# Nanobody mutations against a TetR family regulator

An arginine in a loop of the target, an alphaproteobacterial TetR family transcriptional regulator, meets three side chains of the starting nanobody at once. Beside it runs a helix that mixes charged and nonpolar residues. Every structure and every effect on binding here is computed, not measured.

Target sequence: MSETLQVPGLPPGLTPARRTQAERSDESGRRLLDATAKVVAEGGVSAATFEAIGRSAGYSRGLATQKFGSKDGLIEALIADLQERQAQMLVLHHIDDRPGLEAVLAYVDLYLSHLREEQATRAYFMLLAGAVADASPLRAAFARTHEAVKARLAELVMRGQAEGGIRREIDPQSAALMVGGLLLGLSVQWLVDPDIDLDAIRRTSLDTLRLAFAPGPATEHA

Starting nanobody: EVQLLESGGGEVQPGGSLRLSCAASGFTLSSYFMSWYRQAPGKQREWVSTINTEGRTYYAESVKGRFTISRDNAKNTLYLQMSSLRAEDTAVYYCAAYRYDRTRGKPTDYWGQGTLVTVKP

The two are predicted to dock like this:
């Protein structure tokens, strides 16, 4: 399923004078997800018990069980939420208003610019490492999320190919996976060694992708 | 056998409107990125508009707000509604279908023969 840009929008400055039951339920779910990310980032996946998460969010563990069913259900929801946050950032920065090549490059630029937001990045990769190491249902949640990102990037590549800004010889699916792999790999490198020069890597990545994707200068002319 | 057949071109006064049609056969057009391109005399072919497999639409800056791409899946037909036409819109307009065929490791790219749109000065 695609990661949609039909976002209701991140409501900046939520200030409800009167709240429905649905709005109240969304607020507690949001707080539980934020607490889960914090607990995972600080103490790893094993520290993410309903008791610890509830204490961190100011809610009972019964509420967490009611909303998410299980620890795996809560962590699946967190994985989806972290990806949705990134998707909303793409909308906020007008990725769809750009030519396809420029949109791919802006996607990469935005991703690397937000890499320094340590809690969400750390939580995501701690969860991913656990899913890779174990035969767990979390692999399916990551697979769904990564497929949505791949589909989004492939769409941008195909748009660039239609526009004439990206060469048509590139398989859009493979290109999307390559870009996604680059971003995941750079994230891990930075988390292991925060002293690496992200600005230099960002510039090199953008220059390399532009060179690889842009059509050649000398083509058959009419 | 795959075919794309454009129709609806003709002469129009500046500010006028035309609707182009592209009837597809031999494939289901909603499974492809469907596009309109145009080529004015002495110029390179340029992209005009695309509708993707999910129905999202994209436009070149030069035609935004004046042209609307759409499709009718039941008729397997692509459309381009053109309004507020200008002299620079004079061109042969082509319908195209694009999809990357991973089995063959190369693009599938179908083109129509084109329909001429002339906007009189």
């Amino acid at each position: 399923m695609s990661e949609t840009l039909q976002v209701p929008g991140l409501p900046p400055g939520l200030t409800p004078a009167r709240r429905t039951q649905a709005e109240r339920s969304d607020e507690s779910g949001r707080r539980l997800l934020d607490a889960t990310a914090k607990v995972v980032a600080e103490g790893g996946v094993s520290a993410a018990t309903f008791e610890a998460i509830g204490r961190s969010a100011g809610y009972s563990r019964g509420l967490a069980t009611q909303k998410f069913g299980s620890k795996d259900g809560l962590i699946e929801a967190l994985i989806a939420d972290l990806q949705e946050r990134q998707a909303q950032m793409l909308v906020l920065h007008h990725i769809d208003d750009r030519p396809g090549l420029e949109a791919v490059l802006a996607y990469v630029d935005l991703y690397l610019s937000h890499l320094r937001e340590e809690q969400a990045t750390r939580a995501y990769f701690m969860l991913l490492a656990g899913a890779v190491a174990d035969a767990s249902p979390l692999r399916a949640a990551f697979a769904r999320t990564h497929e949505a990102v791949k589909a989004r990037l492939a769409e941008l590549v195909m748009r660039g190919q239609a526009e004439g800004g990206i060469r048509r010889e590139i398989d859009p699916q493979s290109a999307a996976l390559m870009v996604g792999g680059l971003l995941l790999g750079l994230s891990v490198q930075w988390l292991v060694d925060p002293d690496i020069d992200l600005d230099a890597i960002r510039r090199t990545s953008l220059d390399t992708l532009r060179l690889a994707f842009a059509p050649g200068p000398a083509t058959e002319h009419a | 056998e795959v075919q794309l057949l454009e129709s609806g071109g003709g002469e129009v006064q500046p500010g006028g409107s035309l609707r182009l049609s592209c009837a597809a056969s031999g494939f289901t057009l909603s499974s492809y990125f469907m596009s309109w391109y145009r080529q004015a005399p002495g110029k390179q072919r340029e992209w005009v508009s695309t509708i993707n497999t999910e129905g999202r639409t994209y436009y070149a800056e030069s035609v935004k707000g004046r042209f609307t791409i759409s499709r009718d899946n039941a008729k397997n037909t692509l459309y381009l509604q053109m309004s507020s036409l200008r002299a620079e819109d004079t061109a042969v307009y082509y319908c195209a279908a694009y999809r990357y065929d991973r089995t063959r490791g190369k693009p599938t790219d179908y083109w129509g023969q084109g329909t001429l749109v002339t906007v009189k000065p």

Numbering is sequential along each chain and follows no antibody scheme. All mutations are in the binder, and each design is made from, and compared with, the best so far, called the working design.

## 1. F33->N + D109->T

F33 in CDR1 rests on target E155 and M158, and D109 in CDR3 forms a salt bridge with the target's loop arginine, R168. If both mutations are introduced, binding is predicted to weaken sharply. No reliable pose emerges. Losing the ring, the charge or both could be responsible.

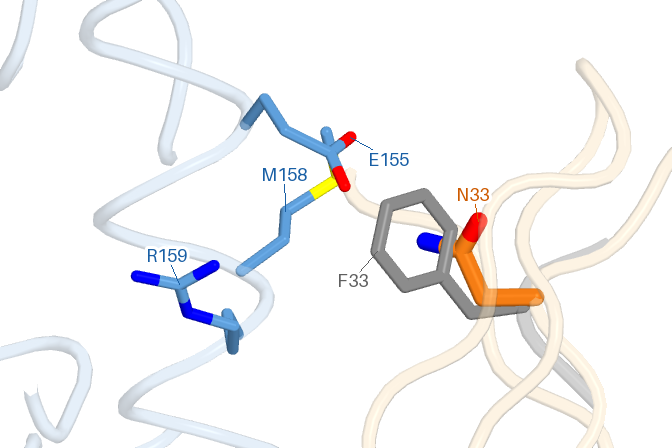
F33->N laid onto the earlier pose near target E155, M158 and R159, with the old side chain gray, the new one orange and target residues blue. These views use one predicted model apiece and draw its polar contacts as dashes; a bond that most other predictions lack is treated as absent in the text.

## 2. E54->R + R56->K

In CDR2, E54 has no steady partner, while R56 pairs with target D96 and lies near target R152. According to the prediction, the mutations make the binder worse at holding the target. Its placement is uncertain, so contacts cannot explain the drop.

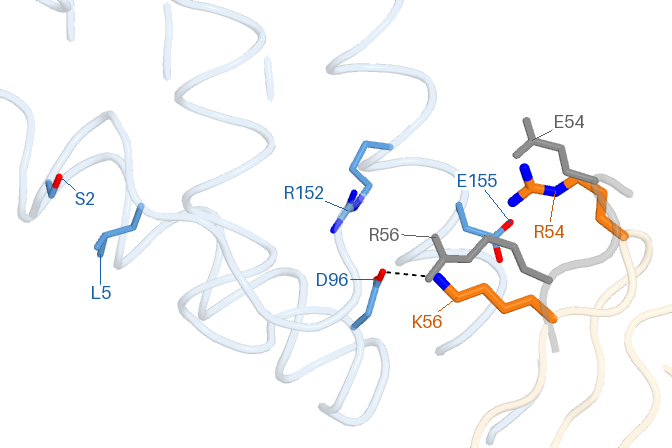
E54->R + R56->K near target D96, R152 and E155.

## 3. Y58->R

Y58 in CDR2 lies against target R159. In this variant, predicted recognition of the target is better, and it becomes the working design.

R58 forms a salt bridge with target E163, hydrogen-bonds to the target backbone at D97 and R98, and touches target P99. These additions appear to outweigh repulsion from target R159, which it still lies against.

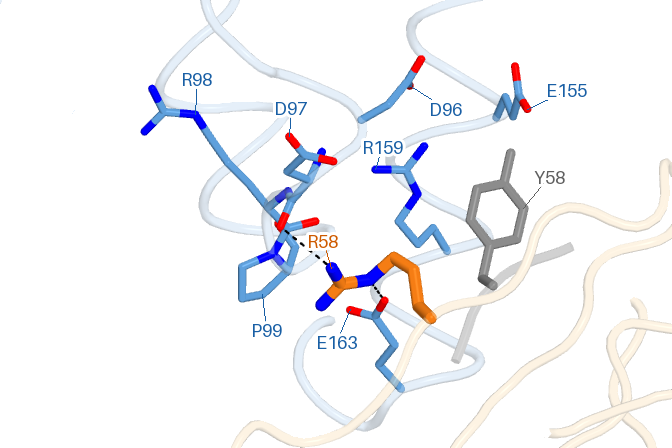
Y58->R among target D97, R98, P99, R159 and E163.

## 4. Y98->I

Y98 in CDR3 hydrogen-bonds to target Q161 and touches target A162 and R168. The variant is computed to be a better binder than the working design, and replaces it.

I98 keeps only the contact with target A162. The contacts alone do not explain the gain, though a smaller aliphatic side chain may fit the helix more easily.

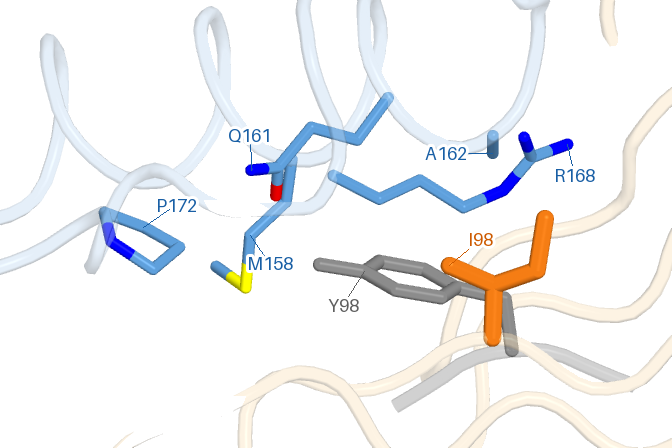
Y98->I beside target Q161, A162 and R168.

## 5. R58->G + R102->L

R58 holds target E163 and the nearby backbone, while R102 in CDR3 pairs with target D171 and touches target Q173. In this model, the mutations appear to leave the binder far worse at binding. The pose is unresolved. Neither replacement can form a salt bridge, a plausible cause that cannot be divided between them.

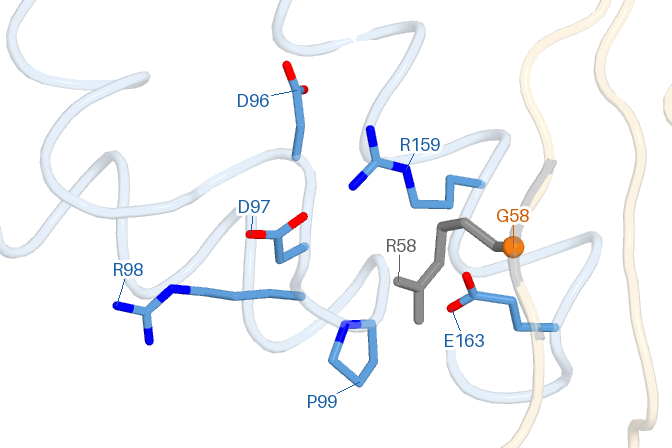
R58->G laid onto the earlier pose near target D97, R159 and E163.

## 6. R56->W

R56 pairs with target D96, close to the like charges of target R152 and R159. With tryptophan introduced, binding is expected to weaken greatly.

W56 lies on target R159, and the bridge to D96 is gone. Elsewhere, binder Y100 trades contacts with target I170 and D171 for M158 and Q161, and binder R102 loses its salt bridge. Relieving repulsion apparently cannot repay the lost charge pairs.

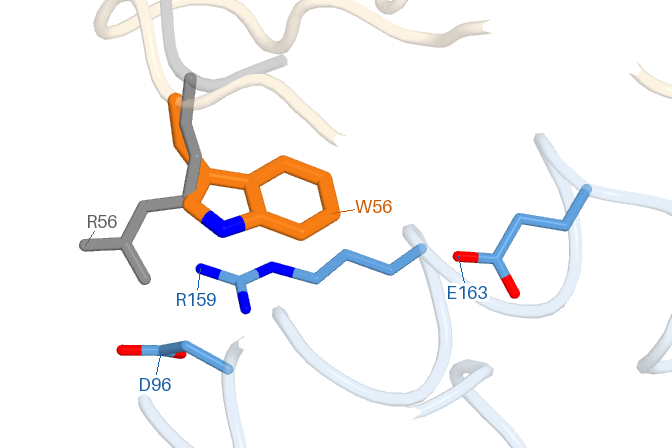
R56->W near target D96, R159 and E163.

## 7. T50->I

T50 in CDR2 touches target A162. According to the prediction, isoleucine makes the binder much worse at holding the target. There is no dependable pose to inspect, but added bulk or the missing hydroxyl may be the cause.

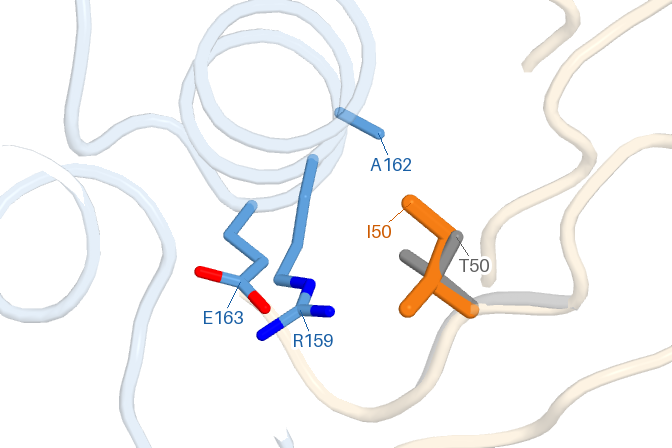
T50->I laid onto the earlier pose beside target R159, A162 and E163.

## 8. F33->S

In the working design, F33 covers target E155, M158, R159 and A162. In the serine variant, modelled recognition is far poorer, and the binder finds no clear position. This single mutation suggests that the helix needs a broad nonpolar partner, which serine cannot supply.

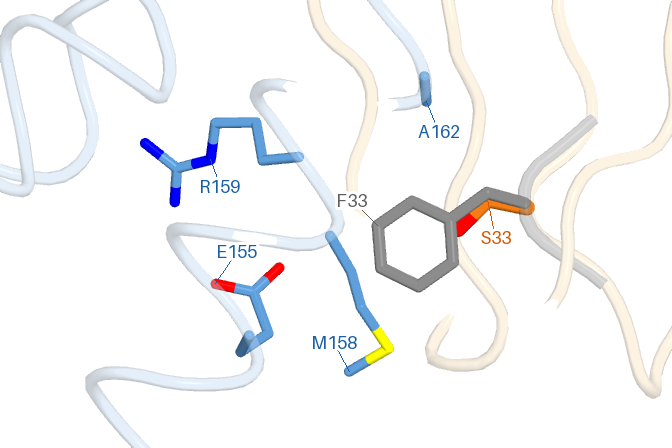
F33->S laid onto the earlier pose against target E155, M158, R159 and A162.

## 9. F33->L + D109->Q

F33 spans that same helix face, and D109 pairs with target R168. The variant is predicted to be a much worse binder than the working design, with no trustworthy pose. Leucine stays nonpolar and glutamine polar, so ring shape, negative charge or both may matter.

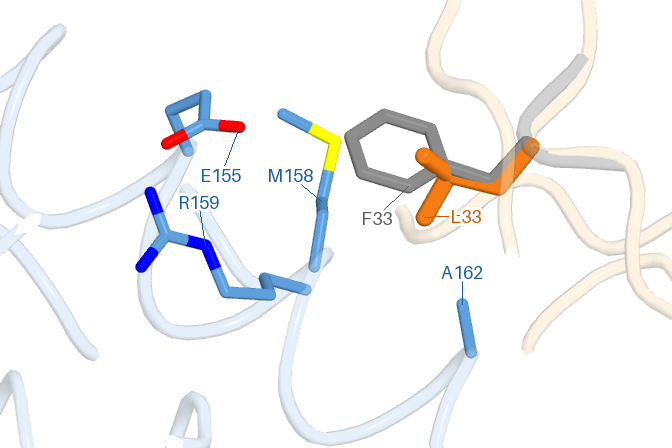
F33->L laid onto the earlier pose against target E155, M158, R159 and A162.

## 10. T50->A + D109->N

T50 meets target A162, and D109 meets target R168. In this model, the mutations appear to leave binding far weaker. The complex is poorly defined. Asparagine has roughly aspartate's shape without its charge, but trimming T50 could equally be at fault.

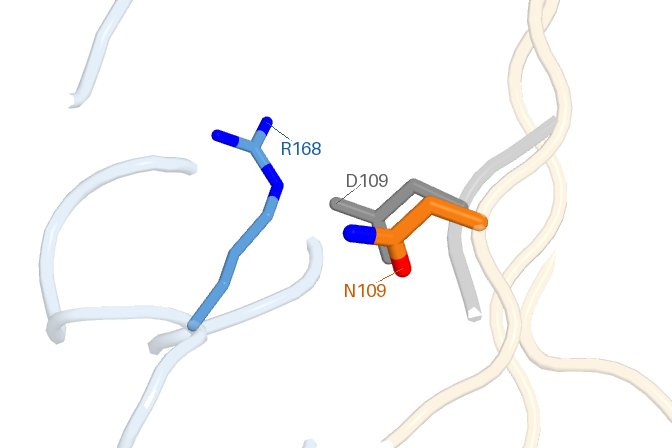
D109->N laid onto the earlier pose beside target R168.

## 11. R102->Y

R102 lies along target D171 and Q173, forming a salt bridge with the former. If tyrosine is introduced, predicted binding falls steeply. No convincing pose remains, possibly because this working design depends on that charge pair.

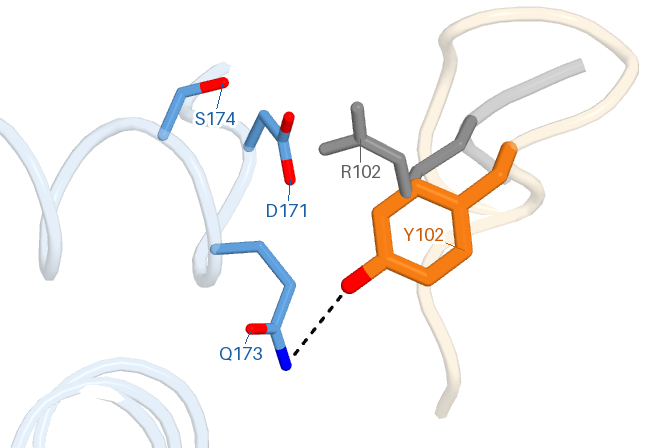
R102->Y near target D171, Q173 and S174.

## 12. D109->Y

The only target partner of D109 is R168. According to the prediction, tyrosine makes the binder far worse at holding the target. New contacts cannot be read reliably. Position 109 changes alone here, which supports a need for the negative charge that threonine, glutamine and asparagine also lack.

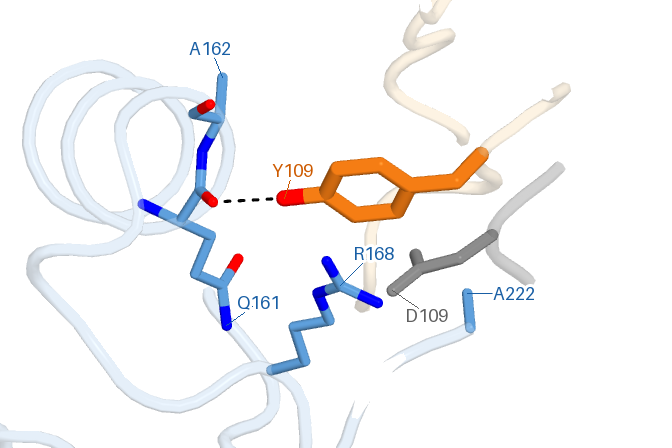
D109->Y near target Q161, A162 and R168.

## 13. I98->M + P107->T

In CDR3, I98 touches target A162 and P107 rests on target R168. In this variant, computed recognition is better, and both mutations enter the working design.

M98 reaches target M158 as well as A162, and T107 hydrogen-bonds to target Q161. The pose shifts: binder Y100 gains a hydrogen bond to target D171, binder R102 loses its bridge to that residue, and binder F33 leaves target A162. Flexible methionine packing, the new hydroxyl or both may help.

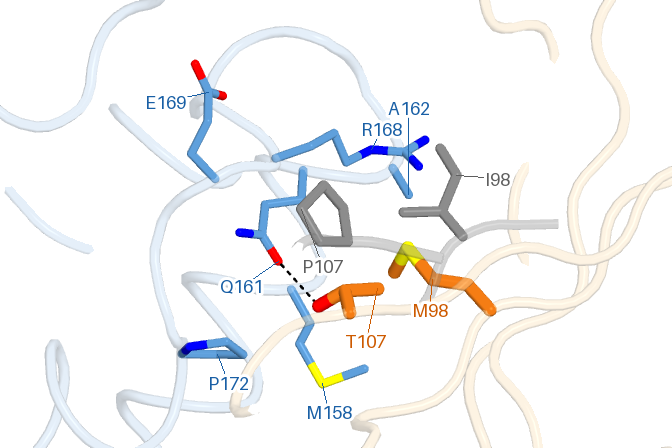
I98->M + P107->T near target M158, Q161, A162 and R168.

## 14. Y100->N

Y100 in CDR3 contacts target M158, D171, P172 and Q173. The variant is predicted to be a worse binder than the working design. N100 still hydrogen-bonds to target D171 but packs only against P172, suggesting that the ring's surface matters beyond the hydrogen bond.

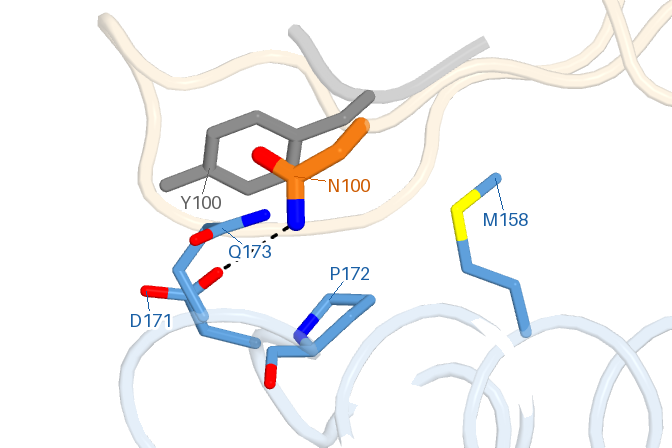
Y100->N beside target M158, D171, P172 and Q173.

## 15. R58->Y + M98->F

R58 engages target D97, P99, R159 and E163, while M98 sits on target M158 and A162. In this model, the two rings appear to leave the binder much worse at binding. The pose is uncertain, and this design cannot separate the lost charge from the added bulk.

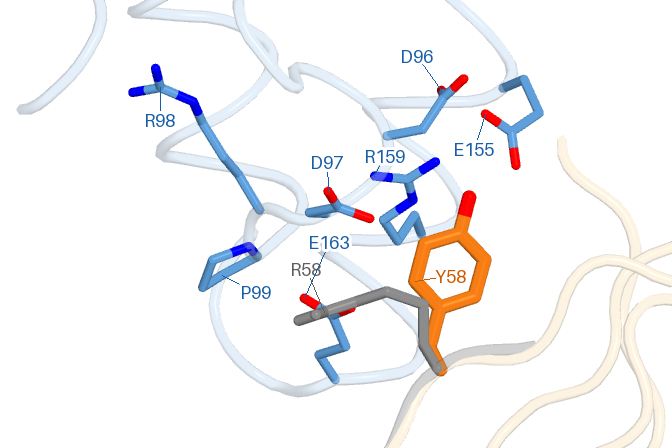
R58->Y laid onto the earlier pose near target D97, P99, R159 and E163.

## 16. R58->Y

R58, with its links to target E163 and the D97 backbone, now reverts alone. With tyrosine restored, binding is expected to weaken sharply.

In a shifted pose, Y58 hydrogen-bonds to target E155 and lies on target R159, while binder Y100 loses its hydrogen bond to target D171. Arginine seems to anchor the wider interface. Its loss could suffice to explain design 15.

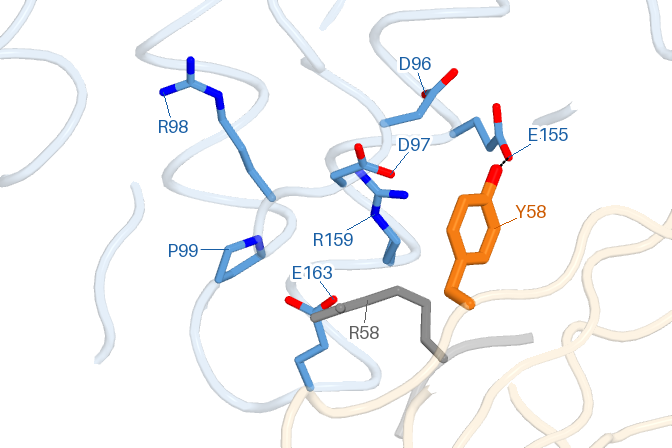
R58->Y among target D97, E155, R159 and E163.

## 17. R56->K + M98->F

R56 pairs with target D96, and M98 touches target M158 and A162. According to the prediction, the mutations make the binder far worse at holding the target.

K56 touches target D96 without a salt bridge, and F98 exchanges target M158 for R168. Binder Y37 loses its hydrogen bond to target R168, although binder S35 and Y37 gain bonds to the target backbone. Either lysine's shorter reach or the rigid ring could be responsible.

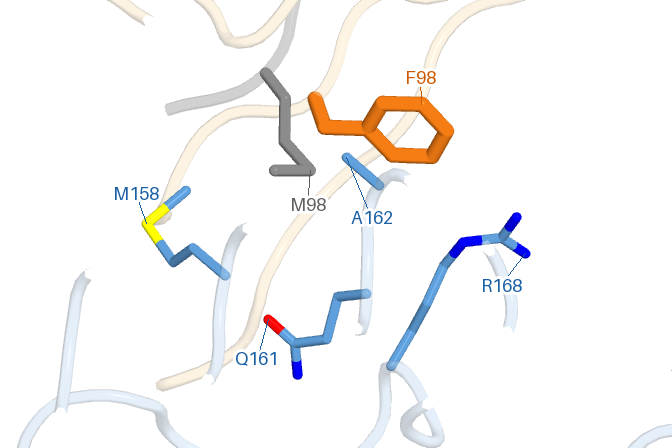
M98->F near target M158, Q161, A162 and R168.

## What the target wants from a binder

Design 13 is the best overall. It carries Y58->R + Y98->M + P107->T and is predicted to bind far better than the start, with a confidently modelled interface.

Final nanobody: EVQLLESGGGEVQPGGSLRLSCAASGFTLSSYFMSWYRQAPGKQREWVSTINTEGRTRYAESVKGRFTISRDNAKNTLYLQMSSLRAEDTAVYYCAAMRYDRTRGKTTDYWGQGTLVTVKP

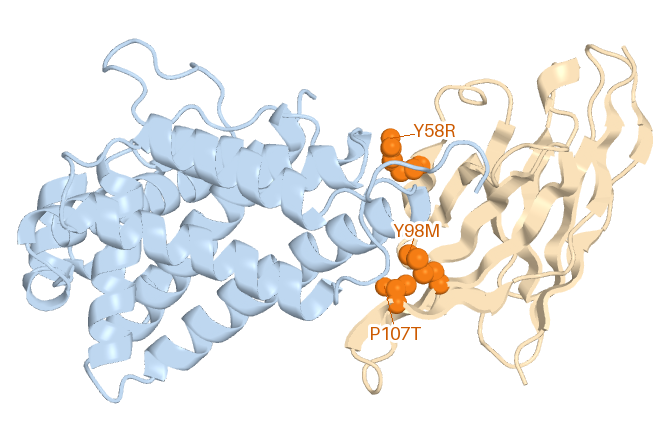
The whole final complex, with the target pale blue, the binder pale orange and side chains that differ from the start as orange spheres.

The predictions favor nonpolar cover around target M158 and A162, supplied by aromatic rings at binder positions 33 and 100 and an aliphatic side chain at 98. Around this center they favor charge pairs: binder R58 with target E163, binder R56 with target D96, and binder D109 with target R168.

Binder T107 adds a hydrogen bond to target Q161, though its benefit is not separated from that of M98. Binder Y37, W47 and N52 also contact the target but are never varied.

The predictions argue against removing the charge at binder positions 56, 58 or 109, replacing the rings at 33 or 100 with small polar groups, or enlarging T50 to isoleucine. Lysine at 56 and phenylalanine at 98 are doubtful, having fared poorly but only in combinations. Keeping R102 is the cautious choice, since tyrosine there is costly in the earlier pose, although its salt bridge is absent from the final one.